Tuning an antibody against a Hymenobacter NIPSNAP domain-containing protein

The starting design is an antibody Fv modelled against a NIPSNAP domain-containing protein from Hymenobacter, sitting across several strands and a loop of its target.

Target sequence, possibly a single domain: MLAYSTFQTLSAAEQQAYVKTWGIFMVTRPVGSFIVDLYFLEAGYYCEVWRQLPSTSVAFLRPFTEQAGLYPYLALINLPQDMLA

Starting design: VH: EVQLLESGGGVVQPGGSLRLSCAASGFTSNSPFMNWVRQAPGRGLEWVSAIEDGGGYTYYADSVKGRFTISRDNSKNTLYLQMNSLRAEDTAVYYCAKDEILRSSDGSGPTIGYWGQGTLVTVSS VL: DIVMTQSPLSLPVTPGEPASISCRSSQSLVNSFGNNLLDWYLQKPGQSPQLLIYLASNRASGVPDRFSGSGSGTDFTLKISRVEAEDVGVYYCMQASQMLGTFGQGTRLEIK

Structure prediction before any mutation:
Amino acid sequence: MLAYSTFQTLSAAEQQAYVKTWGIFMVTRPVGSFIVDLYFLEAGYYCEVWRQLPSTSVAFLRPFTEQAGLYPYLALINLPQDMLA
Amino acid sequence: EVQLLESGGGVVQPGGSLRLSCAASGFTSNSPFMNWVRQAPGRGLEWVSAIEDGGGYTYYADSVKGRFTISRDNSKNTLYLQMNSLRAEDTAVYYCAKDEILRSSDGSGPTIGYWGQGTLVTVSS
Amino acid sequence: DIVMTQSPLSLPVTPGEPASISCRSSQSLVNSFGNNLLDWYLQKPGQSPQLLIYLASNRASGVPDRFSGSGSGTDFTLKISRVEAEDVGVYYCMQASQMLGTFGQGTRLEIK
């Protein structure tokens, strides 16, 4: 499993392929004209995959490790309180 | 808190270039975009450009495509707008602006929650 | 491209009286959750714009309750129940449905 720092060095295409193969899908949310899929990676980080409708192609990815990145998803999934701390 | 401070405005001849900077401080919202919005004297607002926080995905208004380039340096928390081939119609106050998603779980789109004070660009013949 | 059209463009009002500003979009601004992605901004003289209303009807932090937003789909209204002198400025609607967002032409509110 790639560490977060190594993942960040990958090209966008390599990141997308890695997340498709090894990411654990969590939830989808819409943002304006975008659809955003959240993945968890077992090395301890997350990655959002942003697609702009009506296209299904990836626009960009947003990897993150920080808890604040999960706040948009609170109403869509129940998270244990200690994970938010 | 988020604070945005623009610089780099000035007077330039048509065909000239300027580079605007925006120093950001404070926390960043979970919205991925930093933006430039302009306002010509006595006119309305025009959203000029946006860049996502990774720096790889950009948007431009048709009026500036091919002439303006948005970029950011995340190590310095700084947003840039490189303006080339300037025209008289580019004369405006340029605002640095940050999106905010105020109701993030319901599919709301980005809302401009934070605005700088603006920097004036004058393109005079 | 989503075109935003405001009316009136100029709105003189006597203090204490109500004011109403209309905004129409060329496309529906409703998202899949039923929310209208329409924001209202106020630019007071000599200041940067400030957010007043988001999602068509929600007041931003610190905005007095005399401001209200309504409408859905393509037709939206900003109302001020009792205009005060500090409300002077230019009001803009903006679609937040697509990047880049698009502003209306602005409505200049003036005290008679």
């Amino acid at each position: 499993m790639l560490a977060y720092s190594t993942f960040q060095t990958l090209s966008a295409a390599e990141q997308q392929a890695y997340v498709k193969t090894w990411g654990i899908f969590m939830v989808t949310r819409p943002v304006g004209s975008f659809i955003v899929d959240l993945y968890f990676l077992e090395a301890g980080y997350y990655c959002e995959v942003w697609r702009q409708l009506p296209s299904t192609s990836v626009a960009f990815l947003r990897p993150f490790t920080e808890q604040a990145g999960l706040y948009p998803y609170l109403a869509l999934i129940n998270l244990p309180q200690d994970m938010l701390a | 808190e988020v604070q945005l401070l623009e610089s780099g405005g000035g007077v330039v001849q048509p065909g000239g270039s300027l580079r605007l900077s925006c120093a950001a401080s404070g926390f960043t919202s979970n919205s991925p975009f930093m933006n430039w919005v302009r306002q010509a004297p006595g006119r309305g607002l025009e959203w000029v450009s946006a860049i996502e926080d990774g720096g790889g995905y950009t948007y431009y208004a048709d009026s500036v495509k091919g002439r303006f380039t948005i970029s950011r340096d995340n190590s310095k928390n700084t947003l840039y707008l490189q303006m080339n081939s300037l025209r008289a119609e580019d004369t405006a106050v340029y605002y640095c602006a940050k999106d905010e998603i105020l109701r993030s779980s319901d599919g709301s789109g980005p809302t401009i929650g934070y605005w700088g004070q603006g920097t004036l660009v004058t393109v005079s013949s | 491209d989503i075109v935003m059209t405001q009316s009136p463009l100029s709105l003189p009002v006597t203090p204490g009286e109500p004011a109403s500003i209309s905004c129409r979009s060329s496309q529906s601004l409703v998202n899949s959750f039923g929310n209208n992605l329409l924001d209202w901004y106020l630019q007071k003289p000599g200041q940067s714009p400030q957010l007043l209303i988001y999602l068509a009807s929600n007041r931003a932090s610190g905005v007095p309750d005399r401001f209200s937003g309504s409408g859905s789909g393509t037709d939206f209204t900003l109302k001020i129940s009792r205009v005060e002198a500090e409300d002077v400025g230019v009001y803009y609607c903006m679609q937040a449905s697509q990047m880049l967002g698009t502003f209306g032409q602005g409505t200049r509110l003036e005290i008679k």

Residues are numbered sequentially along each chain, not by an antibody convention. All structures here are computed, and so is every verdict on whether a change helps, harms or preserves binding; nothing is measured.

Heavy-chain Pro32 and Phe33, in CDR-H1, cover a target patch of Phe34, Trp50, Phe60 and Arg62. From CDR-H2, Asp53 forms a salt bridge with that arginine, Glu52 and Tyr57 lean on Phe60, and Tyr57 and Tyr59 hydrogen-bond to the target's Gln52. Heavy-chain Asn30 and Ser104 reach the target's helical Pro72. Light-chain Phe33, Leu37 and Met99 rest against the target's Pro30, Gly32 and Phe34, respectively. This design is the first lead.

1. What does light-chain A96S do? It scores about level with the current lead, which stays. Neither alanine nor serine keeps a lasting hold on the target from this CDR-L3 position, so the added hydroxyl appears to have no partner there.

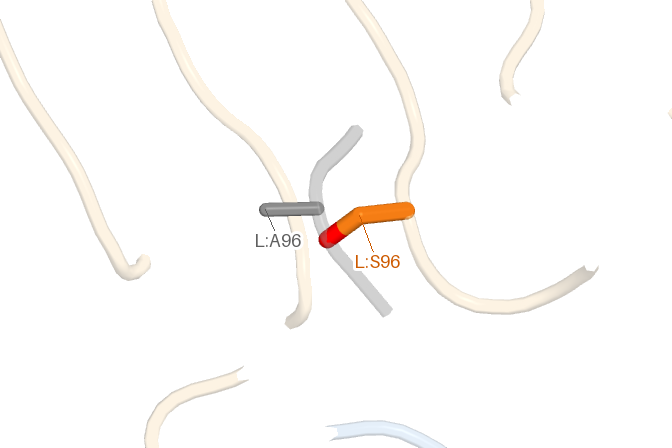
Light-chain A96S, with no target residue near enough to draw; in the close-ups the old side chain is gray, the new one orange and target residues blue. Here and below, any dashes link polar atoms that lie close in one sampled model; the text follows the consensus of the predictions, so the two can differ.

2. How does heavy-chain D53Q fare together with light-chain F33W? The pair is less likely to bind, by the model, and is dropped. Asp53 pairs with the target's Arg62, and light-chain Phe33 lies against the target's Pro30, but the variant cannot be placed reliably. Glutamine gives up the negative charge and tryptophan needs more room; either could be responsible.

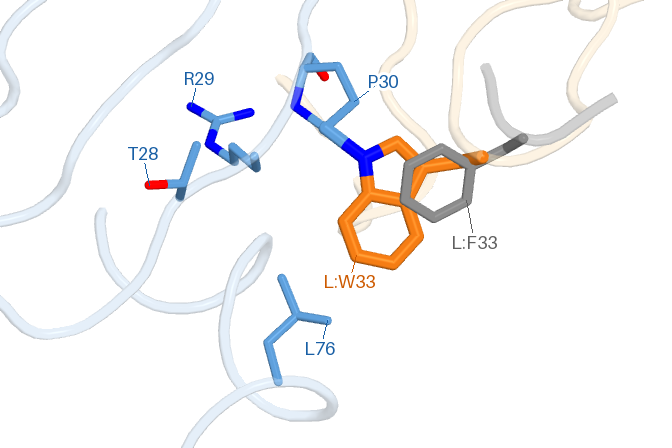
Light-chain F33W beside the target's Thr28, Arg29, Pro30 and Leu76.

3. What follows from light-chain S32T, in CDR-L1? Predicted binding is essentially unchanged, and the lead stands. Threonine adds a methyl group, but like serine it finds no consistent contact with the target.

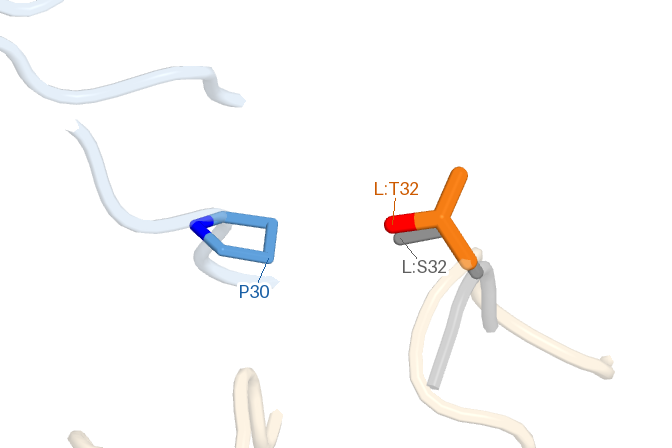
Light-chain S32T near the target's Pro30.

4. What about light-chain S97D, in CDR-L3? The variant scores about the same and is not kept. Ser97 only grazes the target's Ser33, whereas Asp97 hydrogen-bonds to it. Those bonds use the binder's backbone, however, so the new carboxylate may itself contribute little.

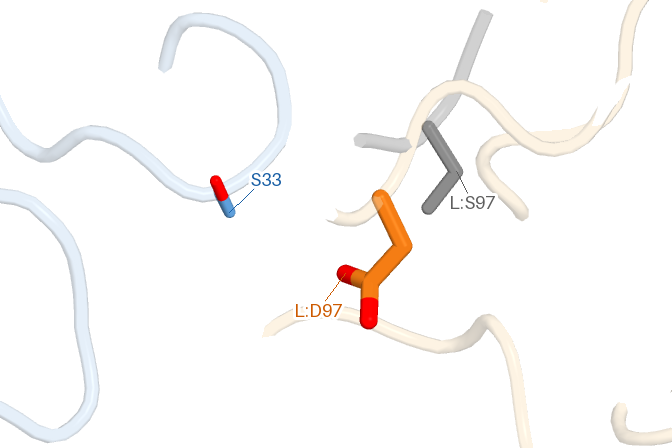
Light-chain S97D with the target's Ser33.

5. What happens when heavy-chain Y59F removes a hydroxyl from CDR-H2? The change is predicted to stabilize the complex, and the variant becomes the lead. Tyrosine's hydrogen bond to the target's Gln52 disappears, and phenylalanine just brushes Gln52 and Phe34. These contacts do not explain the gain. One possibility is that the bond never repaid the cost of taking the hydroxyl out of water.

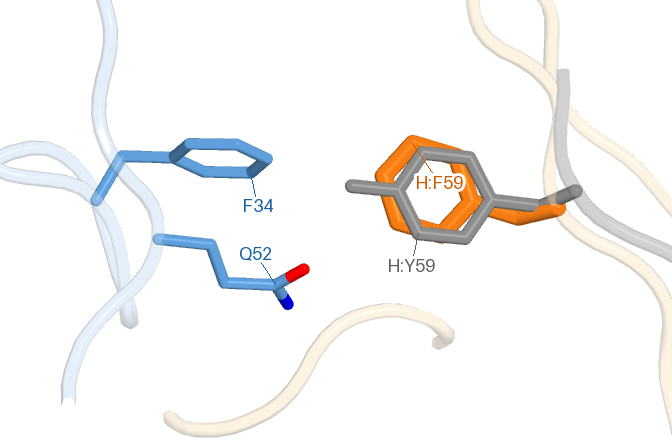
Heavy-chain Y59F with the target's Phe34 and Gln52.

6. How does CDR-H3 respond to heavy-chain G107P? The variant is expected to bind about as well as the current lead, which remains. Glycine skims the target's Pro30, Val31 and Gly32; proline skims Pro30 and Leu76. Elsewhere, heavy-chain Phe59 settles against the target's Gln52 while heavy-chain Ser104 leaves Pro72. The loop seems to accept the stiffer residue by trading contacts.

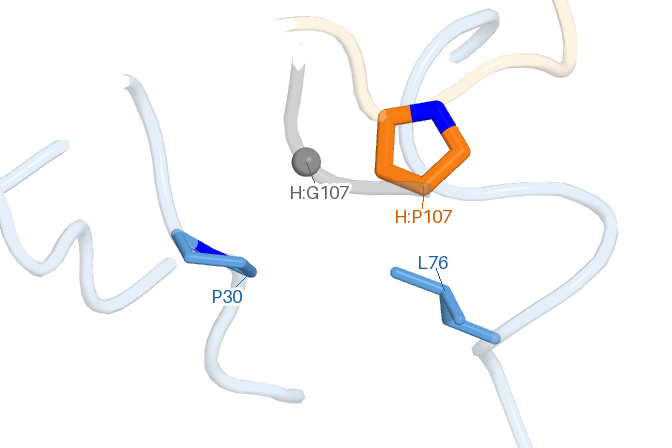
Heavy-chain G107P with the target's Pro30 and Leu76.

7. What comes of light-chain M99F, in CDR-L3? It scores above the current lead and is carried forward. In the design it replaces, Met99 has only glancing contact with the target's Phe34 and Gln52. Phe99 sits firmly against Phe34, and its backbone hydrogen-bonds to Gln52. A less flexible hydrophobic side chain plausibly fits this aromatic surface better and steadies the loop.

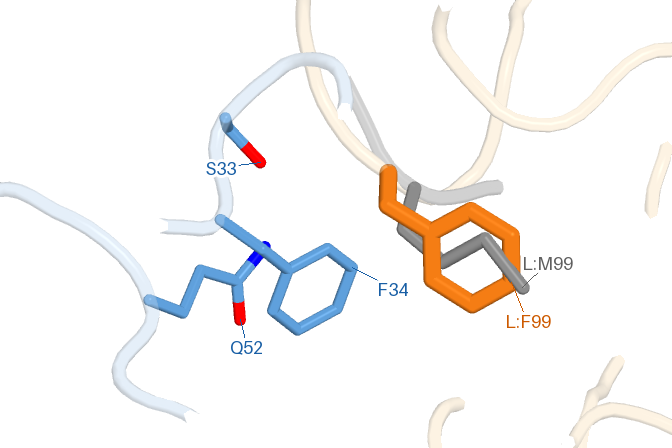
Light-chain M99F with the target's Ser33, Phe34 and Gln52.

8. What is the effect of heavy-chain G109Y, in CDR-H3? It is predicted to destabilize the complex severely and is discarded. Glycine lightly meets the target's Val31 and Gly32; tyrosine presses on Gly32, and the antibody shifts. Light-chain Leu37 gains the target's Ser33, but heavy-chain Phe33, Phe59 and Ile101 lose their packing with Trp50, Phe34 and Val31, respectively. The ring probably wedges the partners out of register.

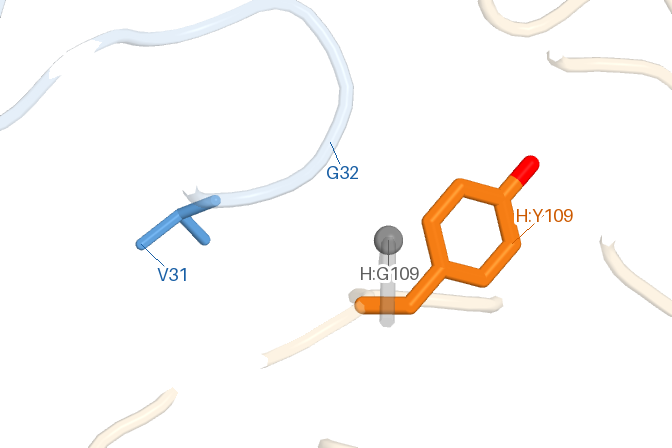
Heavy-chain G109Y with the target's Val31 and Gly32.

9. What do two tryptophans, heavy-chain F33W/D53W, bring? This variant is far less likely to bind, by the model, and the lead holds. Heavy-chain Phe33 nestles among the target's Phe34, Trp50 and Phe60, and Asp53 pairs with Arg62; after the changes, no dependable binding arrangement emerges. Crowding of the aromatic cluster and loss of the charge are both plausible causes, and this trial cannot separate them.

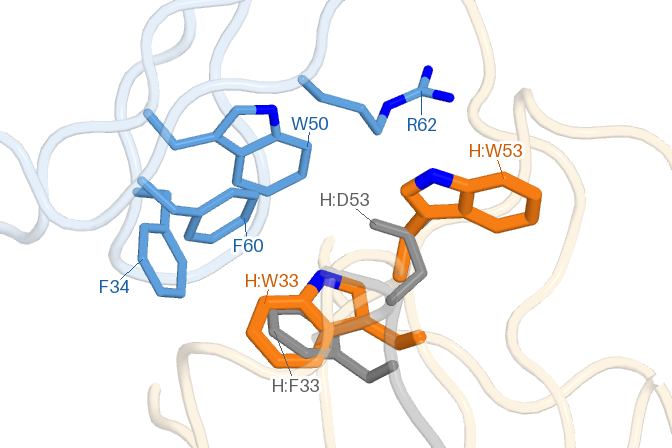
Heavy-chain F33W/D53W with the target's Phe34, Trp50, Phe60 and Arg62.

10. And heavy-chain F33L on its own? It scores far below the current lead and is set aside. With the phenyl ring gone from among the target's Phe34, Trp50 and Phe60, the model cannot settle on a placement. Leucine is hydrophobic too, so the ring's particular size and flat shape seem to matter.

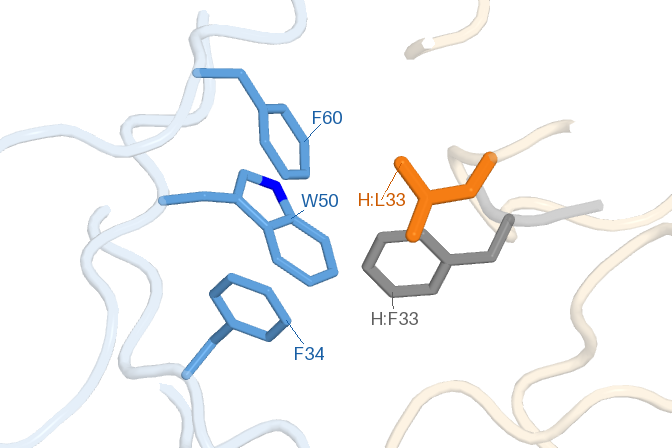
Heavy-chain F33L with the target's Phe34, Trp50 and Phe60.

11. What about the neighbouring change, heavy-chain P32L? A weaker binder is expected, so proline stays. Pro32 touches the target's Trp50, Phe60 and Arg62, and leucine gives up Phe60. The backbone of light-chain Phe99 gains a hydrogen bond to the target's Ser33, but heavy-chain Asp53 loses its salt bridge, Phe33 loses Trp50 and Ile101 loses Val31. Proline's compact, rigid ring may position the residues around it.

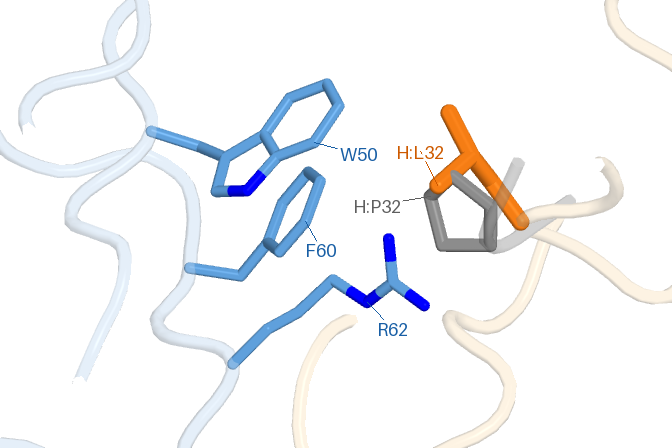
Heavy-chain P32L with the target's Trp50, Phe60 and Arg62.

12. Where does heavy-chain T58S leave the design? It is more likely to bind, by the model, and takes over as lead. Neither residue engages the target steadily, so contacts offer no explanation. The position lies between heavy-chain Tyr57 and Phe59, and an indirect effect on CDR-H2 is conceivable.

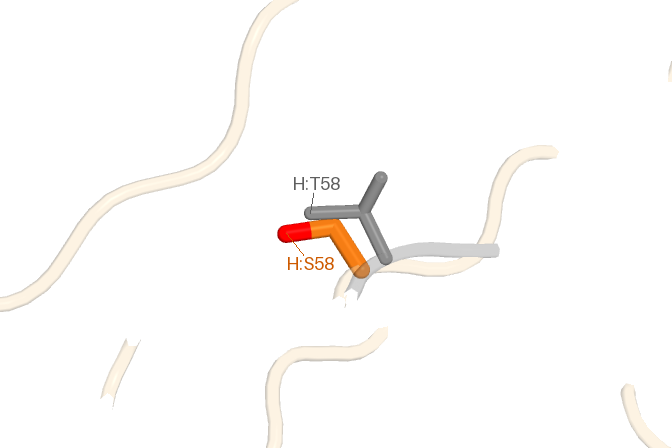
Heavy-chain T58S, with no target residue close enough to appear.

13. What does heavy-chain S108R do in CDR-H3? The variant is expected to be a much weaker binder and is not adopted. Ser108 shares a backbone hydrogen bond with the target's Gly32; arginine merely grazes Val31 and Gly32. Heavy-chain Ser105 and light-chain Phe33 pick up the target's Leu76 and Ile35, but heavy-chain Ile101 leaves Val31 and light-chain Ser97 loses its backbone pairing with Ser33. The long, charged side chain probably disturbs the close approach these bonds require.

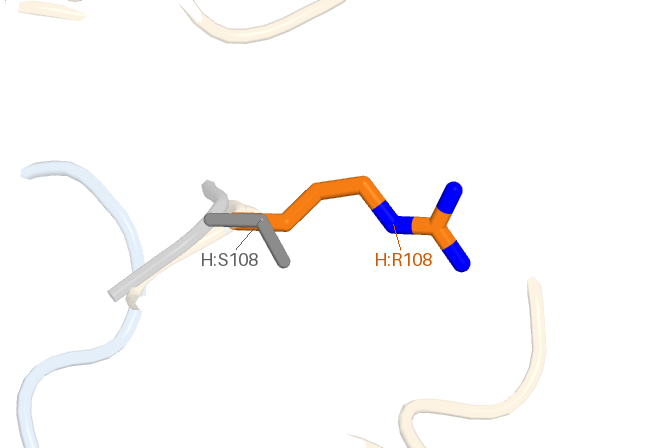
Heavy-chain S108R, drawn without target residues because none is near enough.

14. What results from heavy-chain G113L combined with light-chain F99L? Together they are predicted to stabilize the complex, and both are carried forward. Position 113, in CDR-H3, has no persistent target contact before or after. Leu99 preserves the packing against the target's Phe34 and the backbone bond to Gln52, so neither requires an aromatic ring. Light-chain Gln98 also gains a hydrogen bond to the backbone of the target's Leu53. Neither change can be credited alone.

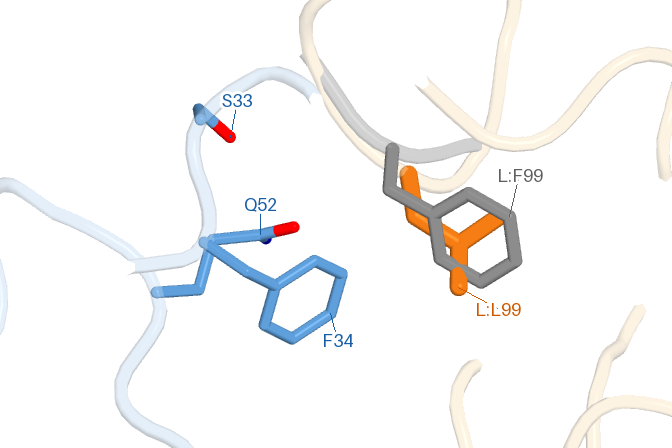
Light-chain F99L with the target's Ser33, Phe34 and Gln52.

15. How much does heavy-chain I101V, one carbon fewer in CDR-H3, matter? It scores far below the current lead, and isoleucine is retained. Both residues lie against the target's Val31. The backbones of heavy-chain Ser29 and Asn30 gain hydrogen bonds to the target's Arg62 and Arg29, while light-chain Gln98 and Leu99 lose theirs to Leu53 and Gln52. The shorter side chain may let the antibody tilt, though the local contact does not account for so large a drop.

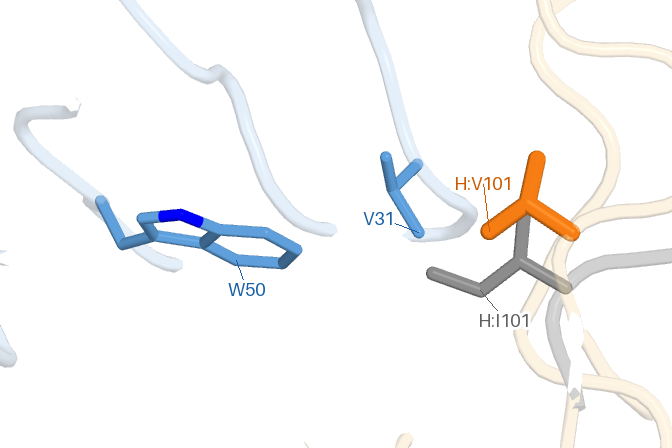
Heavy-chain I101V with the target's Val31 and Trp50.

16. What if heavy-chain F59Y and light-chain L99M restore the starting residues? The pair is predicted to destabilize the complex greatly, and the lead is unchanged. Phe59 and Leu99 both bear on the target's Phe34, with Leu99 also bonded to Gln52, whereas the variant yields no trustworthy placement. The direction agrees with trials 5 and 7, but the blame cannot be divided. The starting design can be placed with these same residues, so their effect may depend on the other changes.

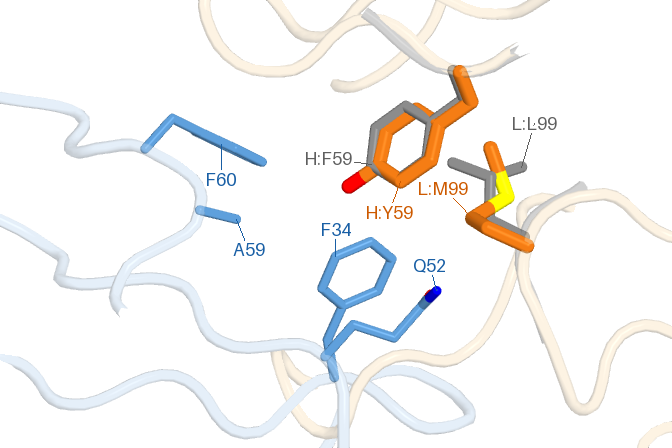
Light-chain L99M and heavy-chain F59Y, overlaid on the earlier design's pose, with the target's Phe34, Gln52, Ala59 and Phe60.

The best design overall comes from trial 14 and carries heavy-chain T58S/Y59F/G113L and light-chain M99L. It scores far above the starting design, although its predicted interface is only moderately certain.

Final design: VH: EVQLLESGGGVVQPGGSLRLSCAASGFTSNSPFMNWVRQAPGRGLEWVSAIEDGGGYSFYADSVKGRFTISRDNSKNTLYLQMNSLRAEDTAVYYCAKDEILRSSDGSGPTILYWGQGTLVTVSS VL: DIVMTQSPLSLPVTPGEPASISCRSSQSLVNSFGNNLLDWYLQKPGQSPQLLIYLASNRASGVPDRFSGSGSGTDFTLKISRVEAEDVGVYYCMQASQLLGTFGQGTRLEIK

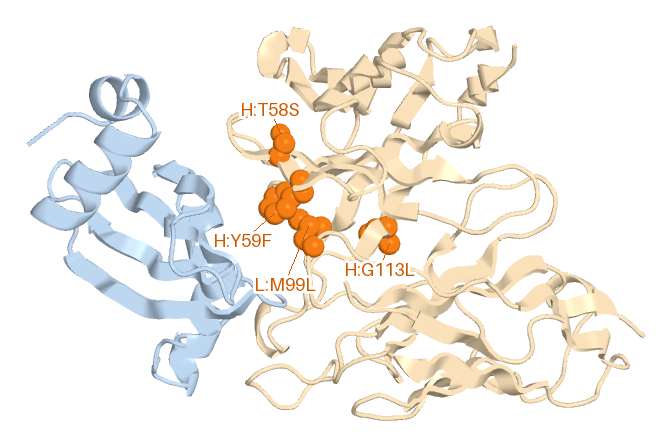
The whole final complex, with the target pale blue, the binder pale orange and side chains that differ from the start as orange spheres.

So what does this target want? At its patch of Phe34, Trp50, Phe60 and Arg62, the predictions favor a compact proline at heavy-chain 32 and a phenyl ring at heavy-chain 33, with Tyr57 alongside. Heavy-chain Asp53 supplies a negative partner for Arg62, although its value is never tested alone. Around the target's Phe34, they favor phenylalanine over tyrosine at heavy-chain 59, and leucine or phenylalanine over methionine at light-chain 99.

Along the target's Val31 to Ser33, the predictions favor close approach: a full-length isoleucine at heavy-chain 101 and small residues at 108 and 109. In the final model, heavy-chain Gly107 and Ser108 pair with the backbone of Gly32, while light-chain Ser97, Gln98 and Leu99 hydrogen-bond across Ser33, Gln52 and Leu53. Heavy-chain Ser58 and Leu113 belong to the favored design without a clear contact role.

The predictions argue against bulk at heavy-chain 108 or 109, leucine at heavy-chain 32 or 33, and shortening heavy-chain Ile101. A new contact is not enough when the surrounding ones are lost to make it.